A minibinder for an ATP-binding cassette protein

A tyrosine on one of the target's helices offered a binder both an aromatic surface and a hydrogen-bonding group, close to a run of leucines edged by charged residues. The target was an ATP-binding cassette domain-containing protein from Dolosigranulum pigrum.

Target sequence: MTSLVEVESLSKKYGKEVILEDINFTINQGDKIALIGKNGSGKTTLLNIITKLQKETSGKVIYNLNEKNFYMNFGIQMQDGVFDERLTIHDYCLLLEKLFDVEGKTDKYLKDFELEDKRKKKINTLSGGEKQKFNIICALLHDPEILIFDEVSTGLDTINRSVIKKYIKNSLRRRH

Starting binder, 63 residues: MRKLKGPYMNEVPFYDDGETVEVYWQPKYFEVSREEHEKMTIDDIAEKLKEAKPDELIDKRYR

Structure prediction before any mutation:
Amino acid sequence: MTSLVEVESLSKKYGKEVILEDINFTINQGDKIALIGKNGSGKTTLLNIITKLQKETSGKVIYNLNEKNFYMNFGIQMQDGVFDERLTIHDYCLLLEKLFDVEGKTDKYLKDFELEDKRKKKINTLSGGEKQKFNIICALLHDPEILIFDEVSTGLDTINRSVIKKYIKNSLRRRH
Amino acid sequence: MRKLKGPYMNEVPFYDDGETVEVYWQPKYFEVSREEHEKMTIDDIAEKLKEAKPDELIDKRYR
């Protein structure tokens, strides 16, 4: 199986503070990716390096991905969304579709995640579980090659884990 | 709140201070009056973000 991303001996420091030290892993076609660890001590930094938003201090990251529109390869769900209170979940999904230049994804994902009856609700009125589904939908709308989420901040293991795992598997199967 | 975290493609934060609205799609953003923002459709927001120039200093969210 061909690797999509290889991380080799990756380290990151800010002054004397070591945030990442000797990180090694590979993201292969079909892998499920959940970031596990305490309170974002290095998770955001690692993610920013993998998505080319920050540079590593040492080591390297090797990509076997479509370099045109590189960022379209990634769907990322982390806590901390800040939303316009006036937008509904439907409006926000349509905004993302327009930004990604994709069509016809919103209704499908709202149905798949059982949020169709909430489509006209404002985002700030969603329950915690509904918000978690919505955040995952936002990460999936452009059909990324790699989906990365923070397992701790999502709370997926208690409420919506079975639904989300099923969808993640289906997305990855298409690449056999 | 003018914090930016993990400027990922599927995030479009909005910040409203009562007079102006800042809308981000990393590494791009725009700022408009609150009155203008209230008249904007999602098409308007998307077009304005697509036309915006990248700002390499956007991580300095307290500028």
């Amino acid at each position: 199986m061909t690797s999509l991303v290889e991380v080799e001996s990756l380290s990151k420091k800010y002054g004397k503070e070591v945030i990442l030290e000797d990180i090694n892993f590979t993201i292969n076609q079909g892998d499920k990716i959940a970031l596990i660890g305490k309170n974002g001590s290095g998770k955001t930094t690692l993610l920013n390096i993998i998505t080319k938003l920050q540079k590593e201090t040492s080591g390297k990251v090797i990509y076997n991905l479509n370099e045109k529109n590189f960022y379209m390869n990634f769907g990322i769900q982390m806590q901390d969304g800040v939303f316009d209170e006036r937008l509904t979940i439907h409006d926000y999904c349509l905004l993302l579709e327009k930004l990604f230049d994709v069509e016809g994804k919103t209704d499908k994902y709202l149905k798949d995640f059982e949020l169709e009856d909430k489509r006209k609700k404002k985002i700030n009125t969603l329950s915690g579980g509904e918000k978690q589904k919505f955040n995952i939908i936002c990460a999936l709308l452009h059909d990324p090659e790699i989906l990365i989420f923070d397992e701790v901040s999502t709370g997926l293991d208690t409420i919506n884990r079975s639904v989300i795992k099923k969808y993640i598997k289906n997305s990855l199967r298409r690449r056999h | 709140m003018r914090k930016l975290k993990g400027p990922y493609m599927n995030e479009v934060p909005f910040y409203d201070d009562g007079e102006t609205v800042e809308v981000y799609w990393q590494p791009k953003y725009f700022e408009v009056s609150r009155e203008e923002h209230e008249k904007m459709t999602i098409d308007d927001i998307a077009e304005k973000l697509k036309e915006a120039k990248p700002d390499e200093l956007i991580d300095k969210r307290y500028r």

Every structure and binding verdict here came from prediction, and none from measurement. Each mutant was made from the best design so far, the incumbent, and replaced it only if predicted to bind better.

The first mutation, W25K, replaced a tryptophan on the binder's second strand that rested on target L99. The mutant behaved as a severely compromised binder in the prediction, and could not be placed reliably on the target. A charged, flexible lysine was probably a poor substitute for a broad ring against leucine.

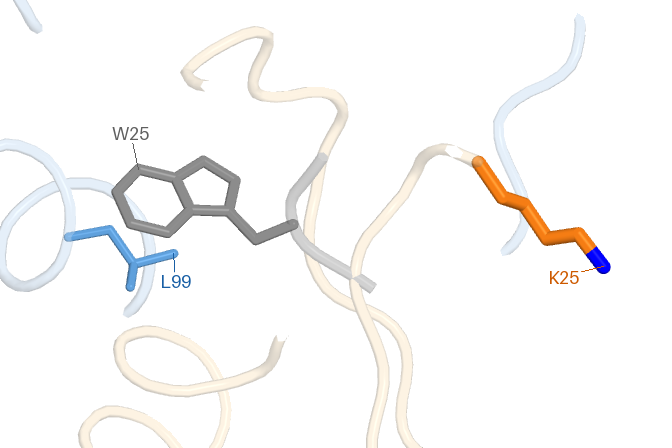
W25K beside target L99, overlaid on the earlier pose, with the old side chain gray, the new one orange and target residues blue. These views use one predicted model apiece and draw its polar contacts as dashes; the text goes by what most predictions agree on, which may be fewer bonds.

W25S put serine in place of the same tryptophan. Predicted affinity worsened sharply. The binder shifted, and serine only grazed target L99, suggesting that this position needed nonpolar bulk.

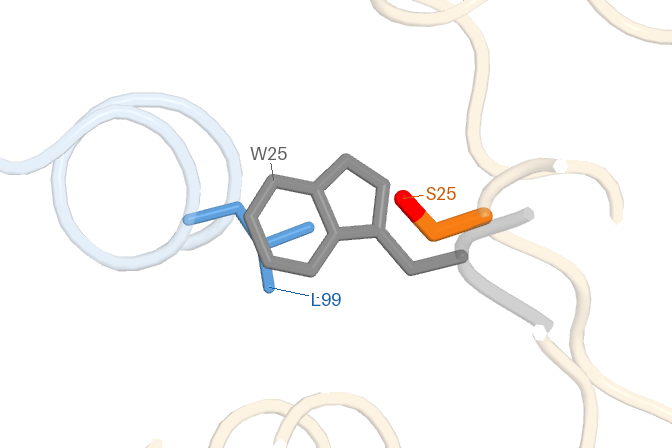
W25S beside target L99.

M9D changed a binder loop methionine that lay against target Y71 and F100. It rendered the modelled binder far less potent. Aspartate found no lasting partner, the pose moved, and binder V12 and F14 lost their packing on target Y92 and L87, respectively. A carboxylate was probably costly to bury among aromatic rings.

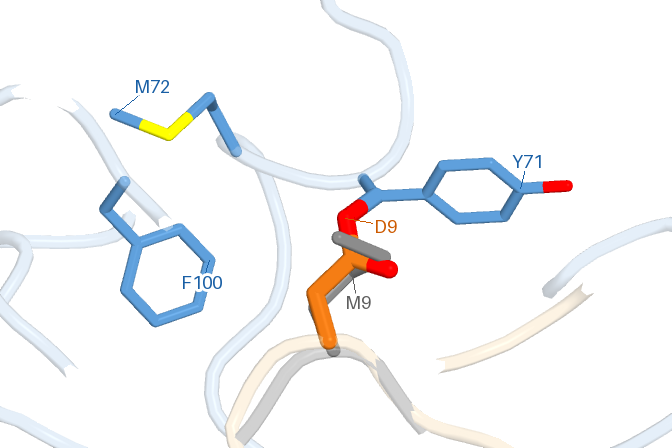
M9D with target Y71, M72 and F100.

D59E lengthened a binder loop aspartate that had no consistent target contact. The mutant was predicted to be an improved binder and became the incumbent. Glutamate formed a salt bridge with target K12, packed against Q54 and K55, and hydrogen-bonded to the K55 backbone. One extra methylene apparently brought the charge within reach of these partners.

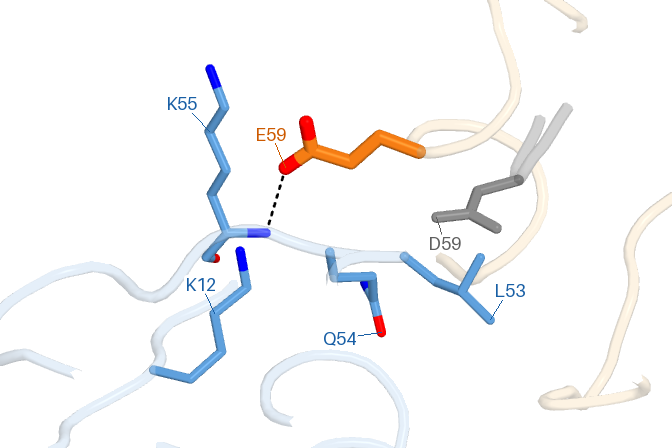
D59E with target K12, L53, Q54 and K55.

R34E reversed a charge on the binder's first helix, where arginine made no regular contact with the target. Computed affinity fell steeply. Glutamate made none either, yet the binder adopted a different pose. Direct contacts did not explain the loss.

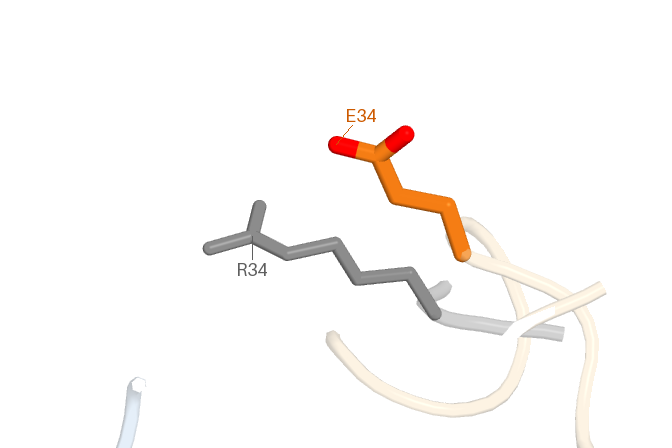
R34E, with no target residue near enough to draw.

D43E lengthened an aspartate on the binder's second helix that leaned on target K98 and formed a salt bridge with it. Predicted potency was essentially unchanged, so the incumbent stayed. Glutamate kept both interactions, presumably because the flexible lysine could accommodate either length.

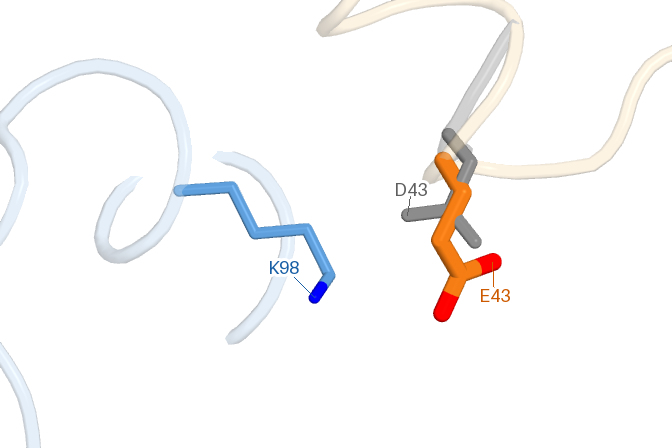
D43E beside target K98.

I42V trimmed the neighboring binder isoleucine, which touched target D91, L94 and K98. The mutant was modelled as roughly equivalent to the incumbent. Valine exchanged target L94 for L95 while keeping the other two, and binder Y15 lost contact with target V82. Either branched side chain seemed adequate.

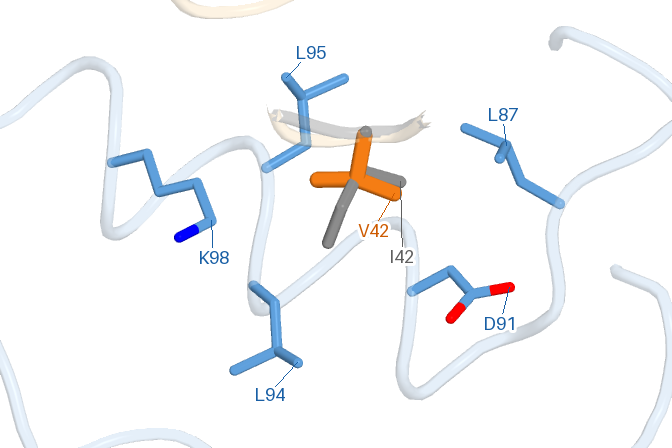
I42V with target D91, L94, L95 and K98.

P7K replaced a binder loop proline nestled against target L47 and I76. Expected affinity worsened. Lysine hydrogen-bonded to target N48, and binder Y8 gained contacts, but binder M9, N10 and Q26 each lost some packing. Proline's rigid, nonpolar ring may have helped seat the loop.

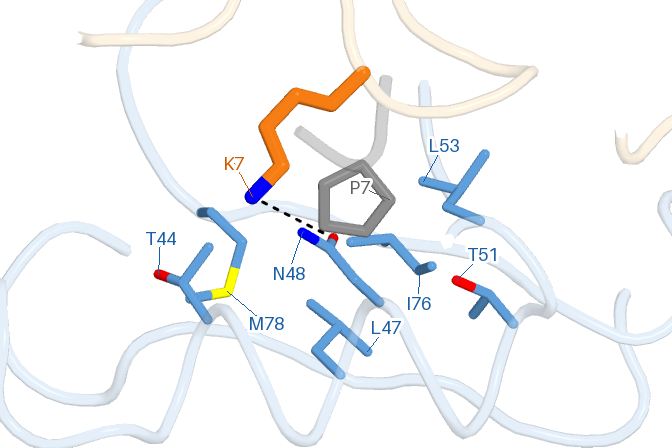
P7K with target L47, N48 and I76.

E59F put phenylalanine in place of the binder glutamate that engaged target K12, Q54 and K55. It left the binder much less potent in the prediction. The ring found no stable contact, and binder Y8 took over from P7 on target L47 and I76. Together with the aspartate result, this suggested that position 59 needed both charge and reach.

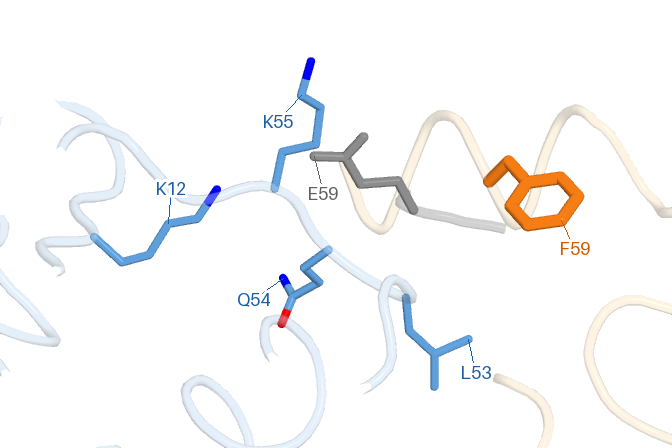
E59F with target K12, L53, Q54 and K55.

Y62Q changed a binder loop tyrosine that covered target N48, L53 and Q54 and hydrogen-bonded to Q54 through its own backbone. The mutant was predicted to be badly compromised. Glutamine held none of these contacts, and packing around binder residues 7 to 9 rearranged. The flat ring had probably anchored the binder's tail.

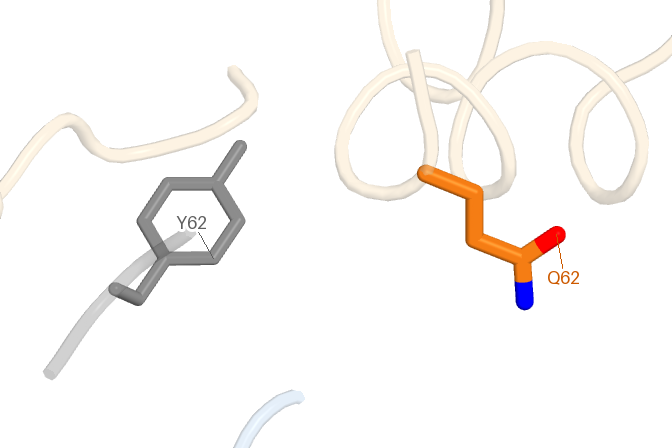
Y62Q, with no target residue near enough to draw.

I45H replaced an isoleucine on the binder's second helix that sat against target L95. Modelled affinity declined. Histidine only brushed target D84 and L95, and binder E59 lost its packing on target K55. A polar ring likely matched the leucine less well than an aliphatic side chain did.

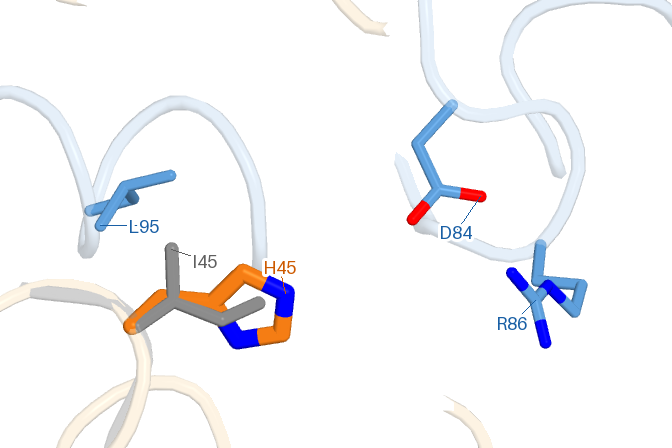
I45H with target D84, R86 and L95.

F14M altered the binder's first strand, where phenylalanine touched target D84 and shared a backbone-to-backbone hydrogen bond with target V82. It made the binder neither clearly more nor less potent in the model. Methionine kept the packing but lost the hydrogen bond, while binder I42 gained contact with target L95, perhaps in compensation. The incumbent kept its phenylalanine.

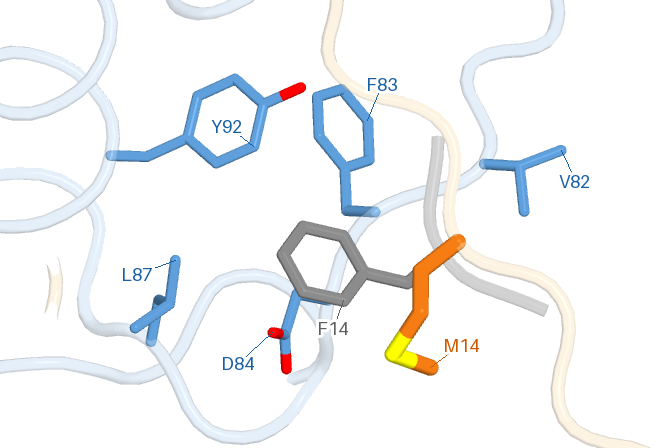
F14M with target V82, F83 and D84.

G6W placed tryptophan at a binder loop glycine that skimmed target T44 and N48. The mutant behaved as a weaker binder in the prediction. Tryptophan settled on no target residue, and binder P7 and W25 lost packing while Y8 and F14 gained some. The loop may have depended on glycine's small size or backbone freedom.

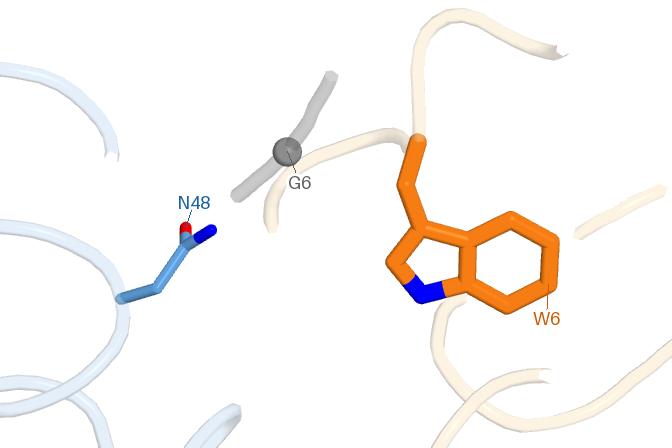
G6W beside target N48.

W25Y offered a smaller aromatic ring where the incumbent's tryptophan met target L99 and F100. Predicted affinity worsened. Tyrosine still reached both, but binder N10 lost packing on target F100, as did binder D43 on target K98. The milder penalty than with lysine or serine suggested that a ring helped, and that tryptophan's larger one fitted best.

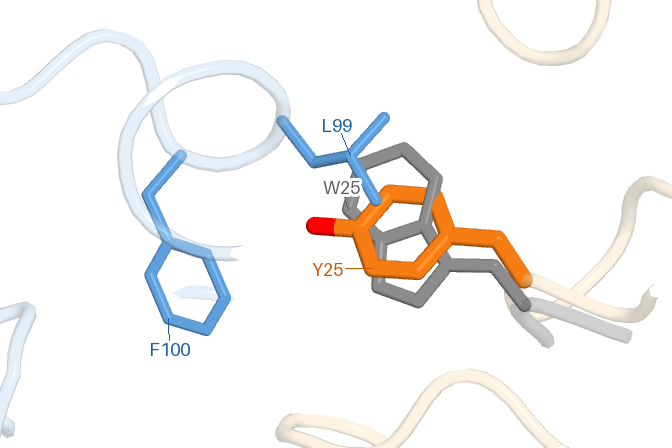
W25Y with target L99 and F100.

L49R substituted arginine for a leucine on the binder's second helix that pressed against target L99. It rendered the binder far less potent by prediction. No trustworthy pose emerged, so new contacts could not be read. As with W25K, a charge beside this nonpolar patch was a plausible cause.

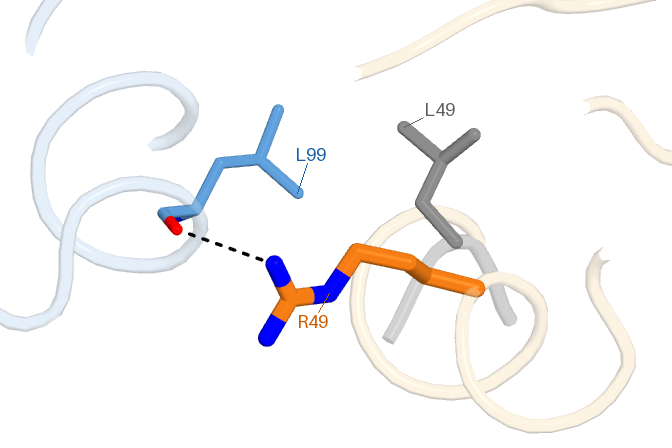
L49R beside target L99, overlaid on the earlier pose.

H37N exchanged a histidine on the binder's first helix that hydrogen-bonded to target D84 and R86. The mutant was computed to bind about as well as the incumbent and was not carried forward. Asparagine bonded to target D84 and, through its backbone, to R86, so either polar residue appeared to serve.

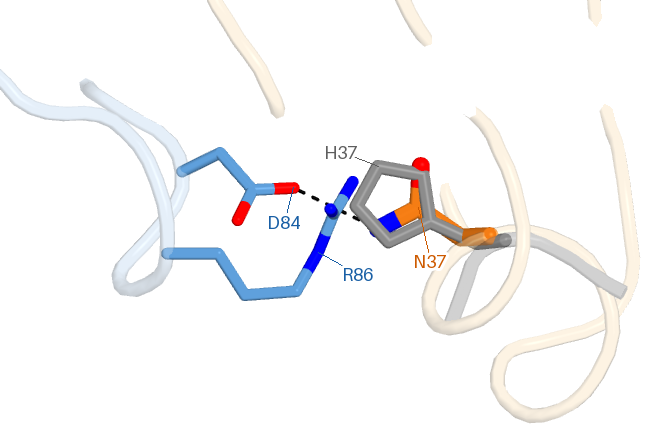
H37N with target D84 and R86.

N10K changed a binder loop asparagine that hydrogen-bonded to the backbone of target I76 and fitted against target F100, C138 and A139. Expected affinity dropped sharply. Lysine lost all of these and lay against target Q77 instead. It was probably too long, and too costly to strip of water, for that recess.

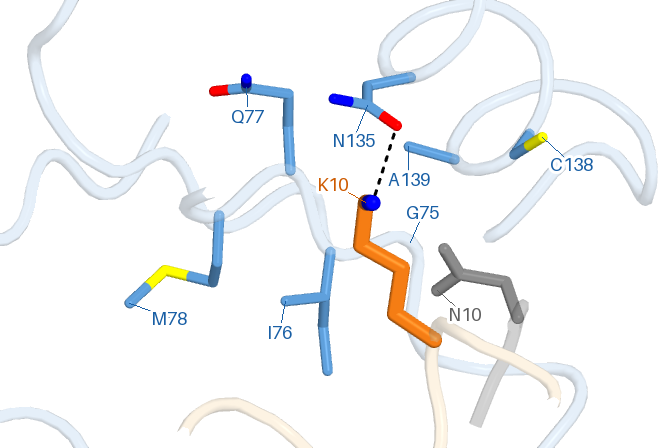
N10K with target I76, Q77, C138 and A139.

N10A cut the same asparagine back to a methyl group. It lowered predicted potency, though less than lysine had. Alanine made only glancing contact with target L96, F100, C138, A139 and H142, and the hydrogen bond was gone. It apparently fitted the recess without filling it or satisfying the target backbone.

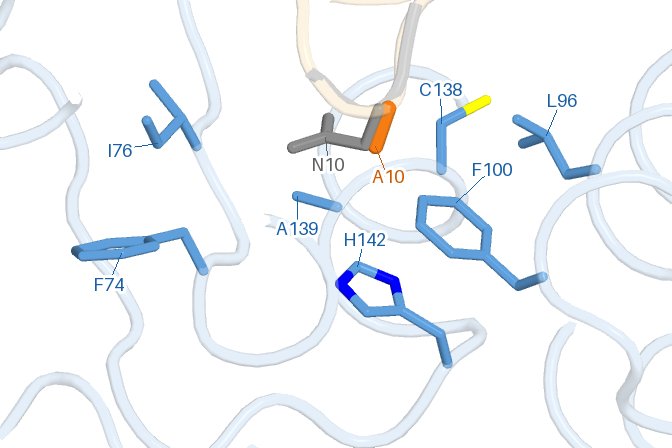
N10A with target I76, F100, C138 and A139.

E11Q neutralized a binder loop glutamate that lightly touched target G81, Y92 and L96. The mutant behaved as an improved binder in the model and became the incumbent. Glutamine hydrogen-bonded to the backbone of target Q79, and its own backbone bonded to target Y92. Binder K5 gained a backbone hydrogen bond to target N48, while binder E59 lost its packing on target Q54 and its bond to the K55 backbone. The likely advantage was that an amide can donate hydrogen bonds and is easier to bury than a carboxylate.

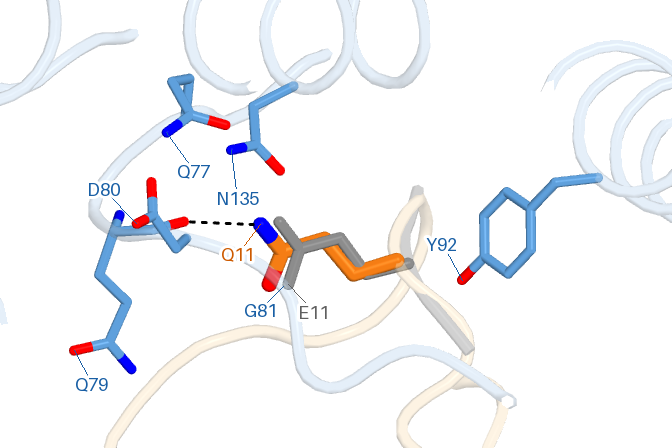
E11Q with target Q79, G81 and Y92.

The best design overall carried D59E and E11Q. It was predicted to bind far better than the starting design, with a confidently modelled interface.

Final sequence: MRKLKGPYMNQVPFYDDGETVEVYWQPKYFEVSREEHEKMTIDDIAEKLKEAKPDELIEKRYR

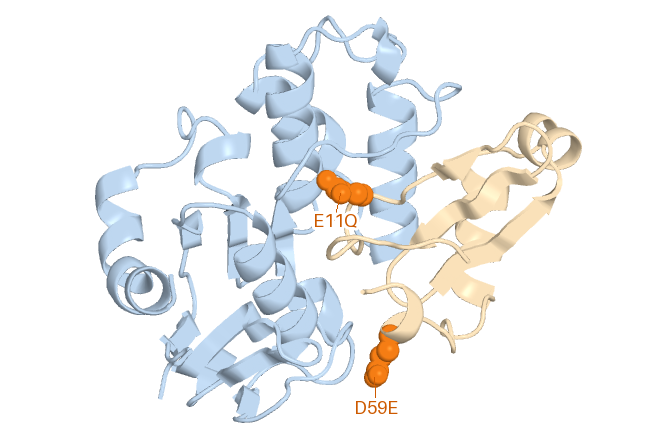
The final complex, with the target pale blue, the binder pale orange and the side chains changed by E11Q and D59E as orange spheres.

In the binder's early loop, the predictions favored glycine at 6, proline at 7 against target L47 and I76, and nonpolar methionine at 9 against target Y71. They also favored neutral amides at 10 and 11, which reached the target backbone at I76 and Q79. Over target L95, L99 and F100, they preferred a hydrophobic face built from binder W25, I45 and L49. In the tail, they favored tyrosine at 62 and glutamate at 59, whose salt-bridge partner was first target K12 and, in the final design, target K55.

The predictions tolerated similar side chains at binder positions 14, 37, 42 and 43. They disfavored charged or polar replacements against the nonpolar patches, shrinking or removing the rings at 25 and 62, and either lysine or alanine at 10. They also penalized charge reversal at 34, so a residue without a steady target contact was not necessarily free to change.